The starting design is a 75-residue minibinder that lays two helices against its target, the sensory transduction protein regX3 from a Lachnospiraceae bacterium.

Target sequence: MELISRVKALLRRTKDMVETPVLTSGSIEVDTEKRIVTVNGAVCELTFKEFELLKMLLINQGIVLSRNKIMDQVWGFDYEGESRTVDMHIKTLRQKLGEGGGAIKTVRNVGYVMGR

Starting binder sequence: IRALVRYFSYLDNIDNNLRDQRRRVIRRARSSGSSSSSRSRIATITRRIRAIRREMYRVFDEMEAVEAAEAAAAQ

Backbone model:
Amino acid sequence: MELISRVKALLRRTKDMVETPVLTSGSIEVDTEKRIVTVNGAVCELTFKEFELLKMLLINQGIVLSRNKIMDQVWGFDYEGESRTVDMHIKTLRQKLGEGGGAIKTVRNVGYVMGR
Amino acid sequence: IRALVRYFSYLDNIDNNLRDQRRRVIRRARSSGSSSSSRSRIATITRRIRAIRREMYRVFDEMEAVEAAEAAAAQ
């Protein structure tokens, strides 16, 4: 019992040291546990999909994500809507992030990337 | 443009709720077997999702049109 408890405590501590609940890009901060987004310290209200999209972009900073990959991960493969759904949510996300929206770059004919 | 973004967010929330509702119906149908009642509920929810999605596309087109008109006026 005591040994198992010590192993669990060590694993929790190691996980906490490796995993960060806060993702950032410039003025954008996302607390993934509390699902709170701020831009320059001001709370930014996002829909569920806008939040998931922003999170995906932040986890993958510097990596170009195709529209199809974004659709599959955020909407799921059973989503029967058009791939322009991604473009629609990027537009509203950029608008809500204001100045911070400039960090999201369009890669023409491919998809989107969060700048470093 | 801010009013269109707020309306889009409202529609997006409805879409998310309808898709969650449909997933629950599908899950329940799987465990008890498919029935005409279950298929009818799924079809109804799907029609509502399609209607919401059509309105979201229209709102997006309107956002694009507003932005284009503003750009033209600035020239």

The binder's first helix runs past the target's K96, T92, H89 and T47, then reaches toward Y79 and E80. Its second helix follows the target's loop from Y79 to E82 and continues along R84, M88 and K91. The structures and outcomes here all come from computer prediction, with nothing measured at the bench.

## Trial 1: F to Y at position 60

The binder's F60, in the second helix, rests against the target's D87, M88 and K91. How does a tyrosine here rank against the starting design? The two are level in predicted binding, and F60 stays.

Y60 touches the same residues. The ring seems to do the work, while the added hydroxyl finds no evident partner.

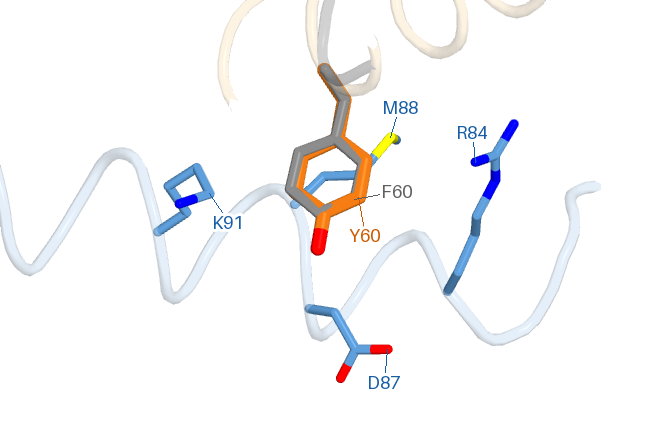
F to Y at binder position 60, with the old side chain in gray, the new one in orange and the target's R84, D87, M88 and K91 in blue. The close-ups each come from a single predicted structure, whose polar contacts are dashed; some don't hold up in repeat predictions, and the text doesn't count them.

## Trial 2: D to S at position 61

Next door, the binder's D61 forms a salt bridge with the target's R84. What does a serine do to engagement? It probably weakens it, so the aspartate is kept.

S61 has no lasting contact with the target. Serine is short and neutral, and losing the charge pair is the likely cost.

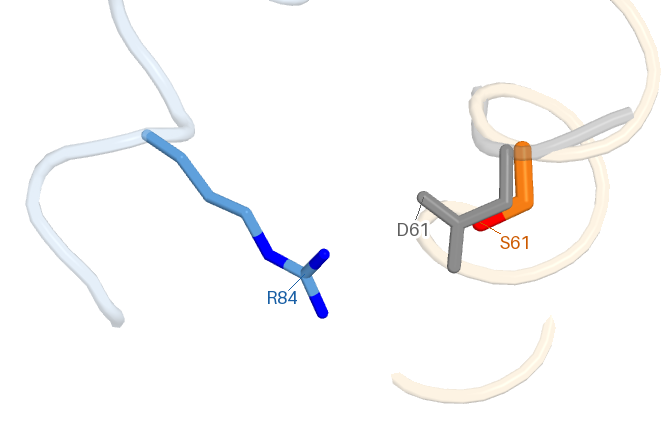
D to S at binder position 61, shown with the target's R84.

## Trial 3: Y to R at position 57

The binder's Y57, also in the second helix, hydrogen bonds to the backbone of the target's E82 and lies against E82, R84 and M88. Is binding impaired by an arginine? Yes, the prediction is much worse, and Y57 remains.

R57 gains a salt bridge with E82, but it brings its positive charge up against R84 and gives up both the backbone bond and M88. The binder's R53 also loses touch with the target's G81. A new charge pair apparently cannot replace the tyrosine's fit.

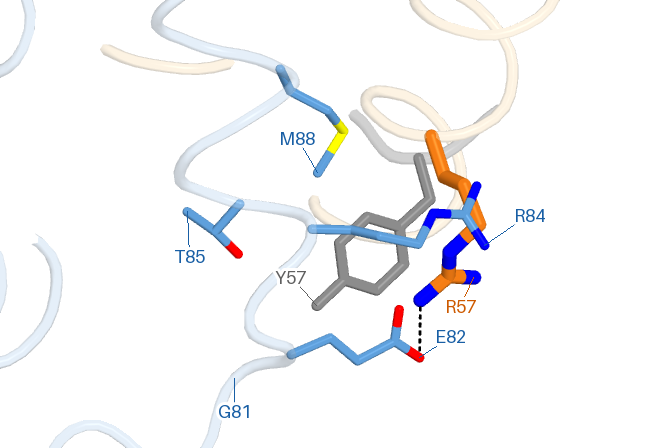
Y to R at binder position 57, among the target's G81, E82, R84, T85 and M88.

## Trial 4: S to E at position 9

In the first helix, the binder's S9 hydrogen bonds to the target's K96. Where does a glutamate stand against the best design so far? Below it in predicted binding, so the serine stays.

E9 makes a salt bridge with K96 and touches the target's T47, but it also sits near the negative E50. Its neighbors rearrange: the binder's D12 and N16 gain bonds to the target's K49, while D12 loses T47 and the binder's V5 loses K96. Repulsion and these lost contacts may outweigh the gains.

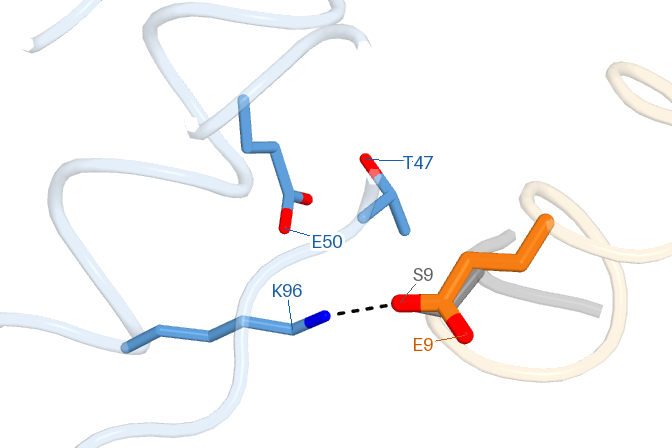
S to E at binder position 9, with the target's T47, E50 and K96.

## Trial 5: Y to F at position 57

Phenylalanine keeps the ring that the binder's Y57 sets against the target's E82, R84 and M88, without the hydroxyl. What happens to engagement? It is predicted to weaken, and the substitution is dropped.

F57 still touches E82 and M88, but the bond to the E82 backbone and the contact with R84 are gone. The binder's R19 and R53 also lose their links to the target's W75 and G81, respectively. This suggests that the hydroxyl helps seat the binder against the loop.

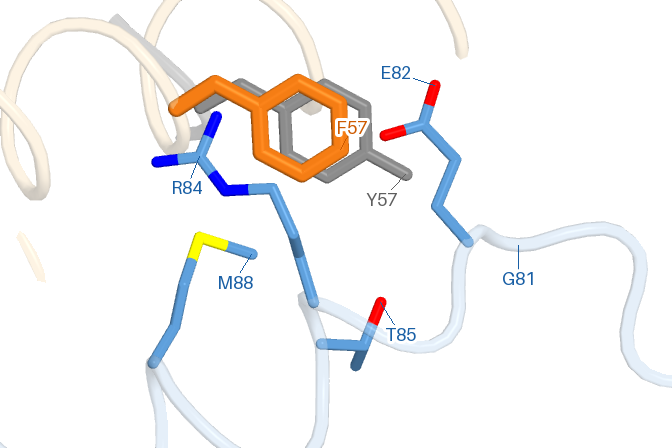
Y to F at binder position 57, beside the target's E82, R84 and M88.

## Trial 6: D to Y at position 61

This trial puts a large aromatic side chain where the binder's D61 pairs with the target's R84. Does binding suffer? In the model it does, and D61 is retained.

Y61 leans on R84 and hydrogen bonds to it, while the binder's Y57 loses its close fit against the target's E82 and R19 loses its bond to W75. With serine and tyrosine both falling short, the negative charge looks like the useful feature here.

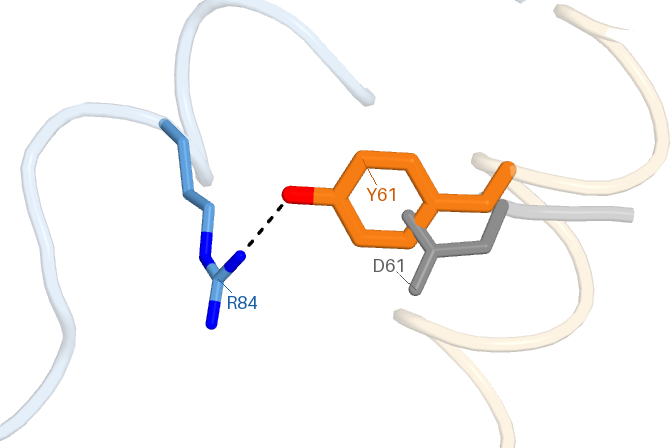
D to Y at binder position 61, next to the target's R84.

## Trial 7: R to A at position 30

The binder's R30 lies far along the first helix and makes no consistent contact with the target. How does an alanine compare? Predicted binding is about the same, and the design keeps R30.

A30 does not reach the target either, which probably explains why so large a change in size and charge matters so little.

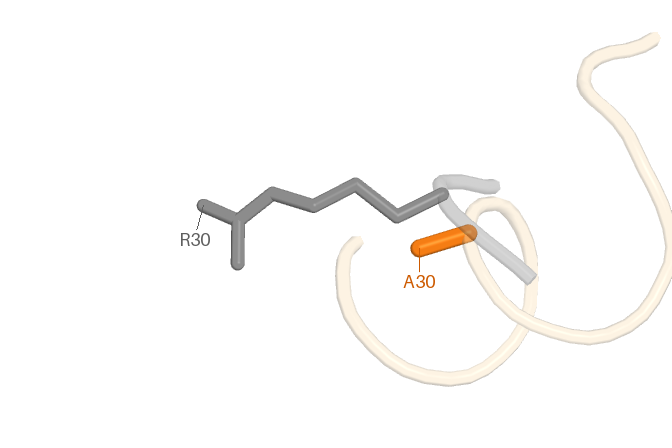
R to A at binder position 30, with no target residue near enough to draw.

## Trial 8: F to Y at position 8

The binder's F8, in the first helix, nestles against the target's M88, H89 and T92. What should a tyrosine do to engagement? The prediction is a large loss, so F8 stays.

Y8 keeps those neighbors and even adds a hydrogen bond to H89, so the contacts alone do not explain the drop. Perhaps the hydroxyl is awkward to bury in a snug site. The same chemical change was neutral at position 60, a reminder of how much the surroundings matter.

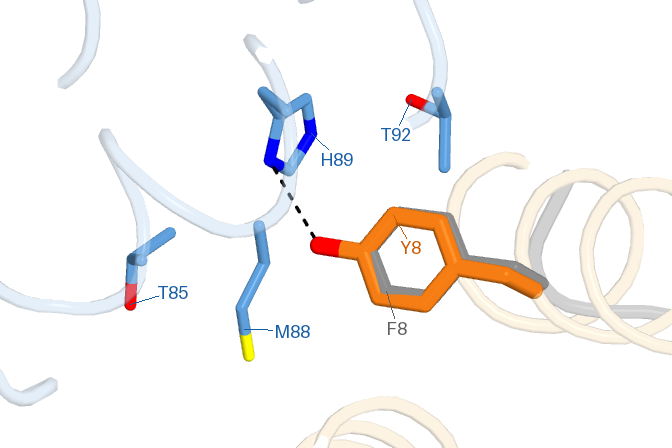
F to Y at binder position 8, with the target's T85, M88, H89 and T92.

## Trial 9: I to M at position 1

At the binder's tip, ahead of the first helix, I1 only grazes the target's Q95. Is binding impaired by a methionine? No, it is predicted to improve, and the design with M1 becomes the best so far.

M1 also just brushes Q95, and farther along, the binder's N16 eases away from the target's K49. Neither observation accounts for the gain.

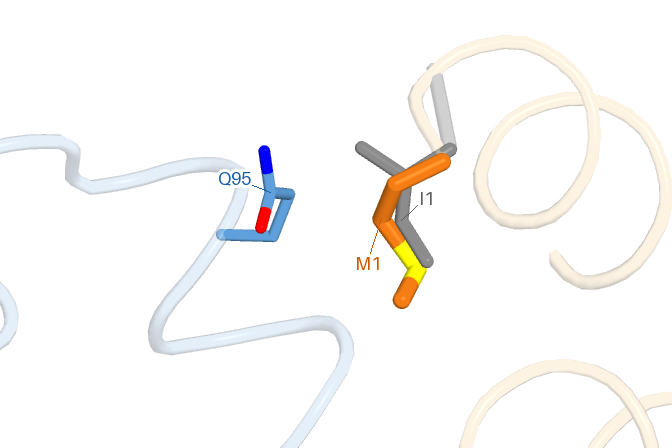
I to M at binder position 1, near the target's Q95.

## Trial 10: M to R at position 1

The newly placed M1 makes only glancing contact with the target's Q95. How does an arginine rank against it? Lower in predicted binding, so the methionine is carried forward.

R1 skims Q95 just as lightly. An unbranched, uncharged side chain may suit this end of the binder, but the contacts do not distinguish the three residues tried.

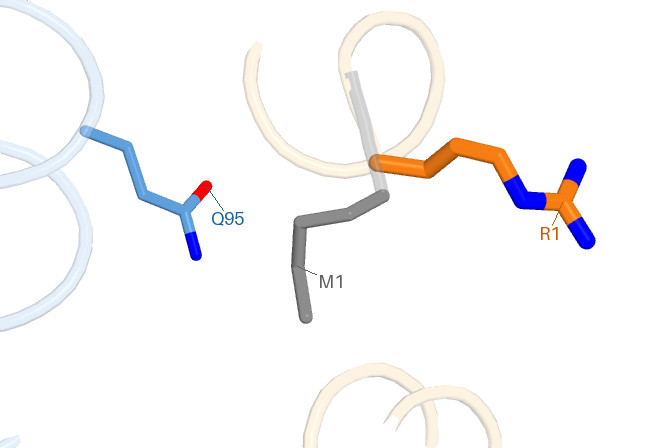
M to R at binder position 1, shown with the target's Q95.

## Trial 11: F to T at position 8

Threonine is much smaller than the binder's F8, whose ring meets the target's M88, H89 and T92. What is the consequence for engagement? It is probably weaker, and F8 is kept.

T8 reaches M88 and T92 but misses H89. The second helix adjusts too: the binder's M56 settles against M88, while Y57 leaves it and hydrogen bonds to the target's T85. Taken with the tyrosine result, this points to a site that favors a full, nonpolar ring.

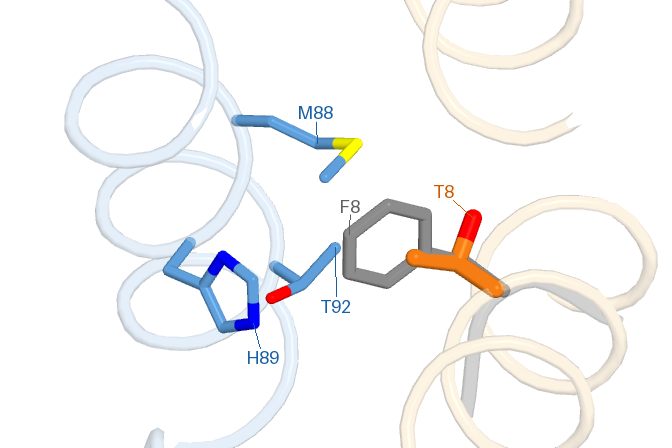
T replacing F at binder position 8, beside the target's M88, H89 and T92.

## Trial 12: Y to D at position 57

Here a short acid replaces the binder's Y57, which spans the target's E82, R84 and M88. Does that hurt binding? Yes, according to the prediction, and the tyrosine stays.

D57 forms a salt bridge with R84 but sits near the like charge of E82, and the backbone bond and M88 contact disappear. New contacts from the binder's N16 to the target's K49, and from R19 to Y79, evidently do not compensate. As with arginine, attracting one charged neighbor seems to mean repelling the other.

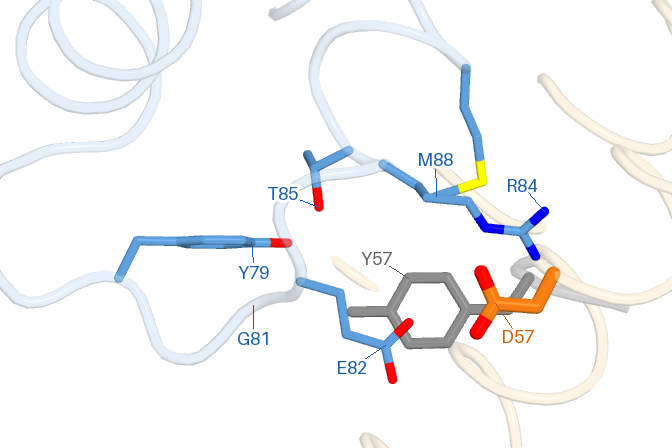
Y to D at binder position 57, among the target's Y79, E82, R84 and M88.

## Trial 13: M to R at position 56

The binder's M56, in the second helix, lightly brushes the target's M88 and H89. Where does an arginine place the design? Far below the best so far in predicted binding, so M56 remains.

R56 has only faint contact with the target's Y79, M88 and H89. The binder's Y57 loses its bond to the E82 backbone, although E67 gains one to the target's Q95. A bulky charge beside the nonpolar core of the interface may unsettle its neighbors, so even a lightly touching position can matter.

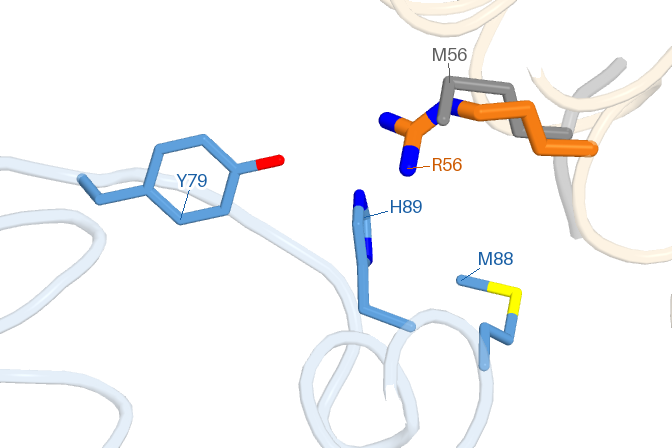
M to R at binder position 56, with the target's Y79, M88 and H89.

## Trial 14: Y to K at position 57

Lysine offers a flexible, charged chain in place of the ring and hydroxyl that the binder's Y57 presents to the target's E82, R84 and M88. How does engagement respond? It is predicted to fall sharply, and Y57 is retained.

K57 keeps only the M88 contact, and the binder's D61 loses its salt bridge with R84. Across the substitutions here, ring and hydroxyl both appear to count. The positive residues fare worst, plausibly because the target's R84 is so close.

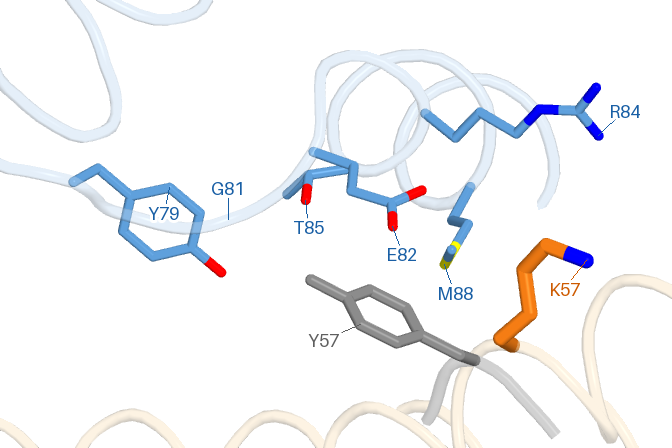
Y to K at binder position 57, near the target's G81, E82, R84 and M88.

## Trial 15: N to H at position 16

In the best design so far, the first helix's N16 sits just at the edge of the target's F48 and K49. Is binding impaired by a histidine? Not at all: the model has it improving, and H16 joins M1.

H16 rests against F48. Its flat ring probably offers that aromatic side chain a broader surface than asparagine can.

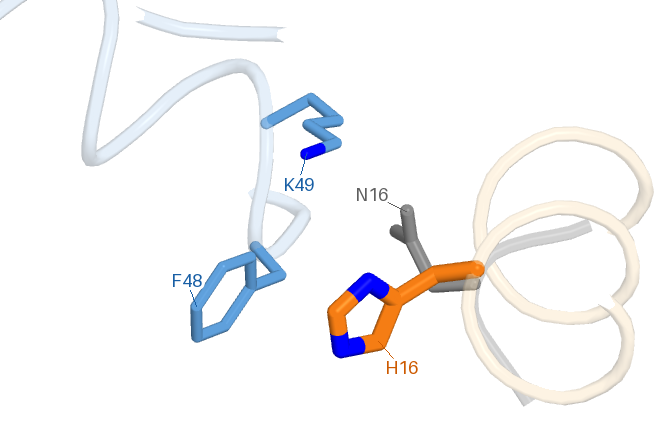
N to H at binder position 16, beside the target's F48 and K49.

## Trial 16: D to H at position 15

The neighboring binder residue, D15, has no stable contact with the target. How does a histidine rank against the best design so far? Above it in predicted binding, so H15 is carried forward too.

H15 lies against the target's Y79, giving an idle position an aromatic partner. That contact is the likely benefit, though removing the negative charge could also contribute.

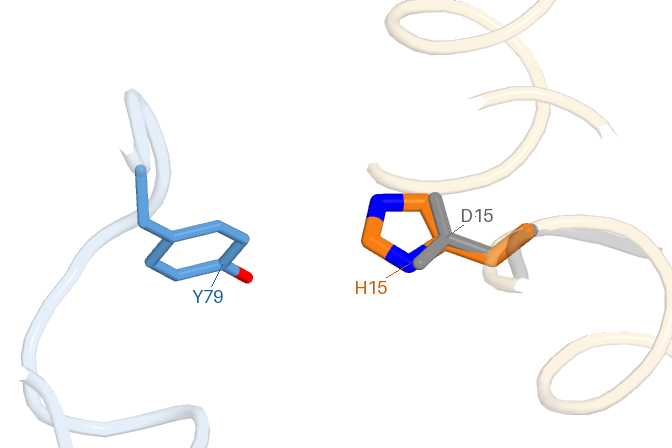
D to H at binder position 15, with the target's Y79.

## Trial 17: R to K at position 19

The binder's R19, in the first helix, now hydrogen bonds to the backbone of the target's W75, forms a salt bridge with D78 and leans on Y79, despite the like charge of K49 nearby. What does a lysine mean for engagement? Probably a weaker hold, and R19 stays.

K19 merely grazes W75 and Y79, while the binder's R53 picks up a hydrogen bond to Y79. Positive charge alone seems insufficient. Arginine's longer reach and flat, branched tip likely let it engage several partners at once.

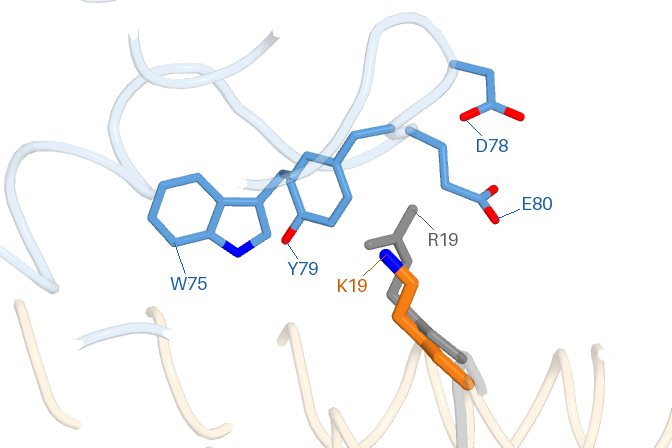
R to K at binder position 19, with the target's W75, D78, Y79 and E80.

## The resulting design

The best design overall carries I to M at position 1, D to H at position 15 and N to H at position 16. Its predicted binding is far better than that of the start, and the model is confident in the interface.

Final binder sequence: MRALVRYFSYLDNIHHNLRDQRRRVIRRARSSGSSSSSRSRIATITRRIRAIRREMYRVFDEMEAVEAAEAAAAQ

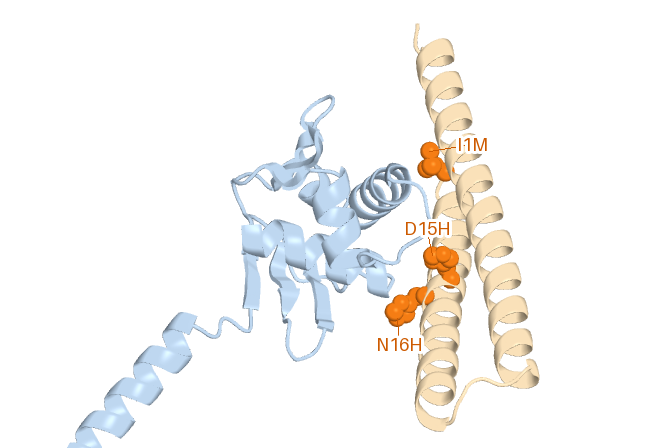
The final complex, with the target in pale blue, the binder in pale orange and the side chains that differ from the start as orange spheres.

## What this target wants

The predictions favor an aromatic core around the target's M88. Binder position 8 does best with phenylalanine, position 57 with a tyrosine that bonds to the target's E82 backbone, and position 60 accepts either ring. Histidines at binder positions 15 and 16 extend the interface to the target's Y79 and F48. Methionine is preferred at position 1, for reasons that remain unclear.

Around that core, the predictions favor the binder's D61 opposite the target's R84, S9 opposite K96, and R19 reaching W75, D78 and Y79. Other modelled contacts, including the binder's D12 with the target's H89, R22 and R53 with E80, and E64 and E67 with K91, persist but were never tested by substitution.

The changes to avoid, by these predictions, are a hydroxyl-bearing or small side chain at binder position 8, a charge of either sign at 57, arginine at 1 or 56, and glutamate at 9 near the target's E50. An extra salt bridge or hydrogen bond is no guarantee of progress here, and the modelled gains come at the edges of the interface, with its core left intact.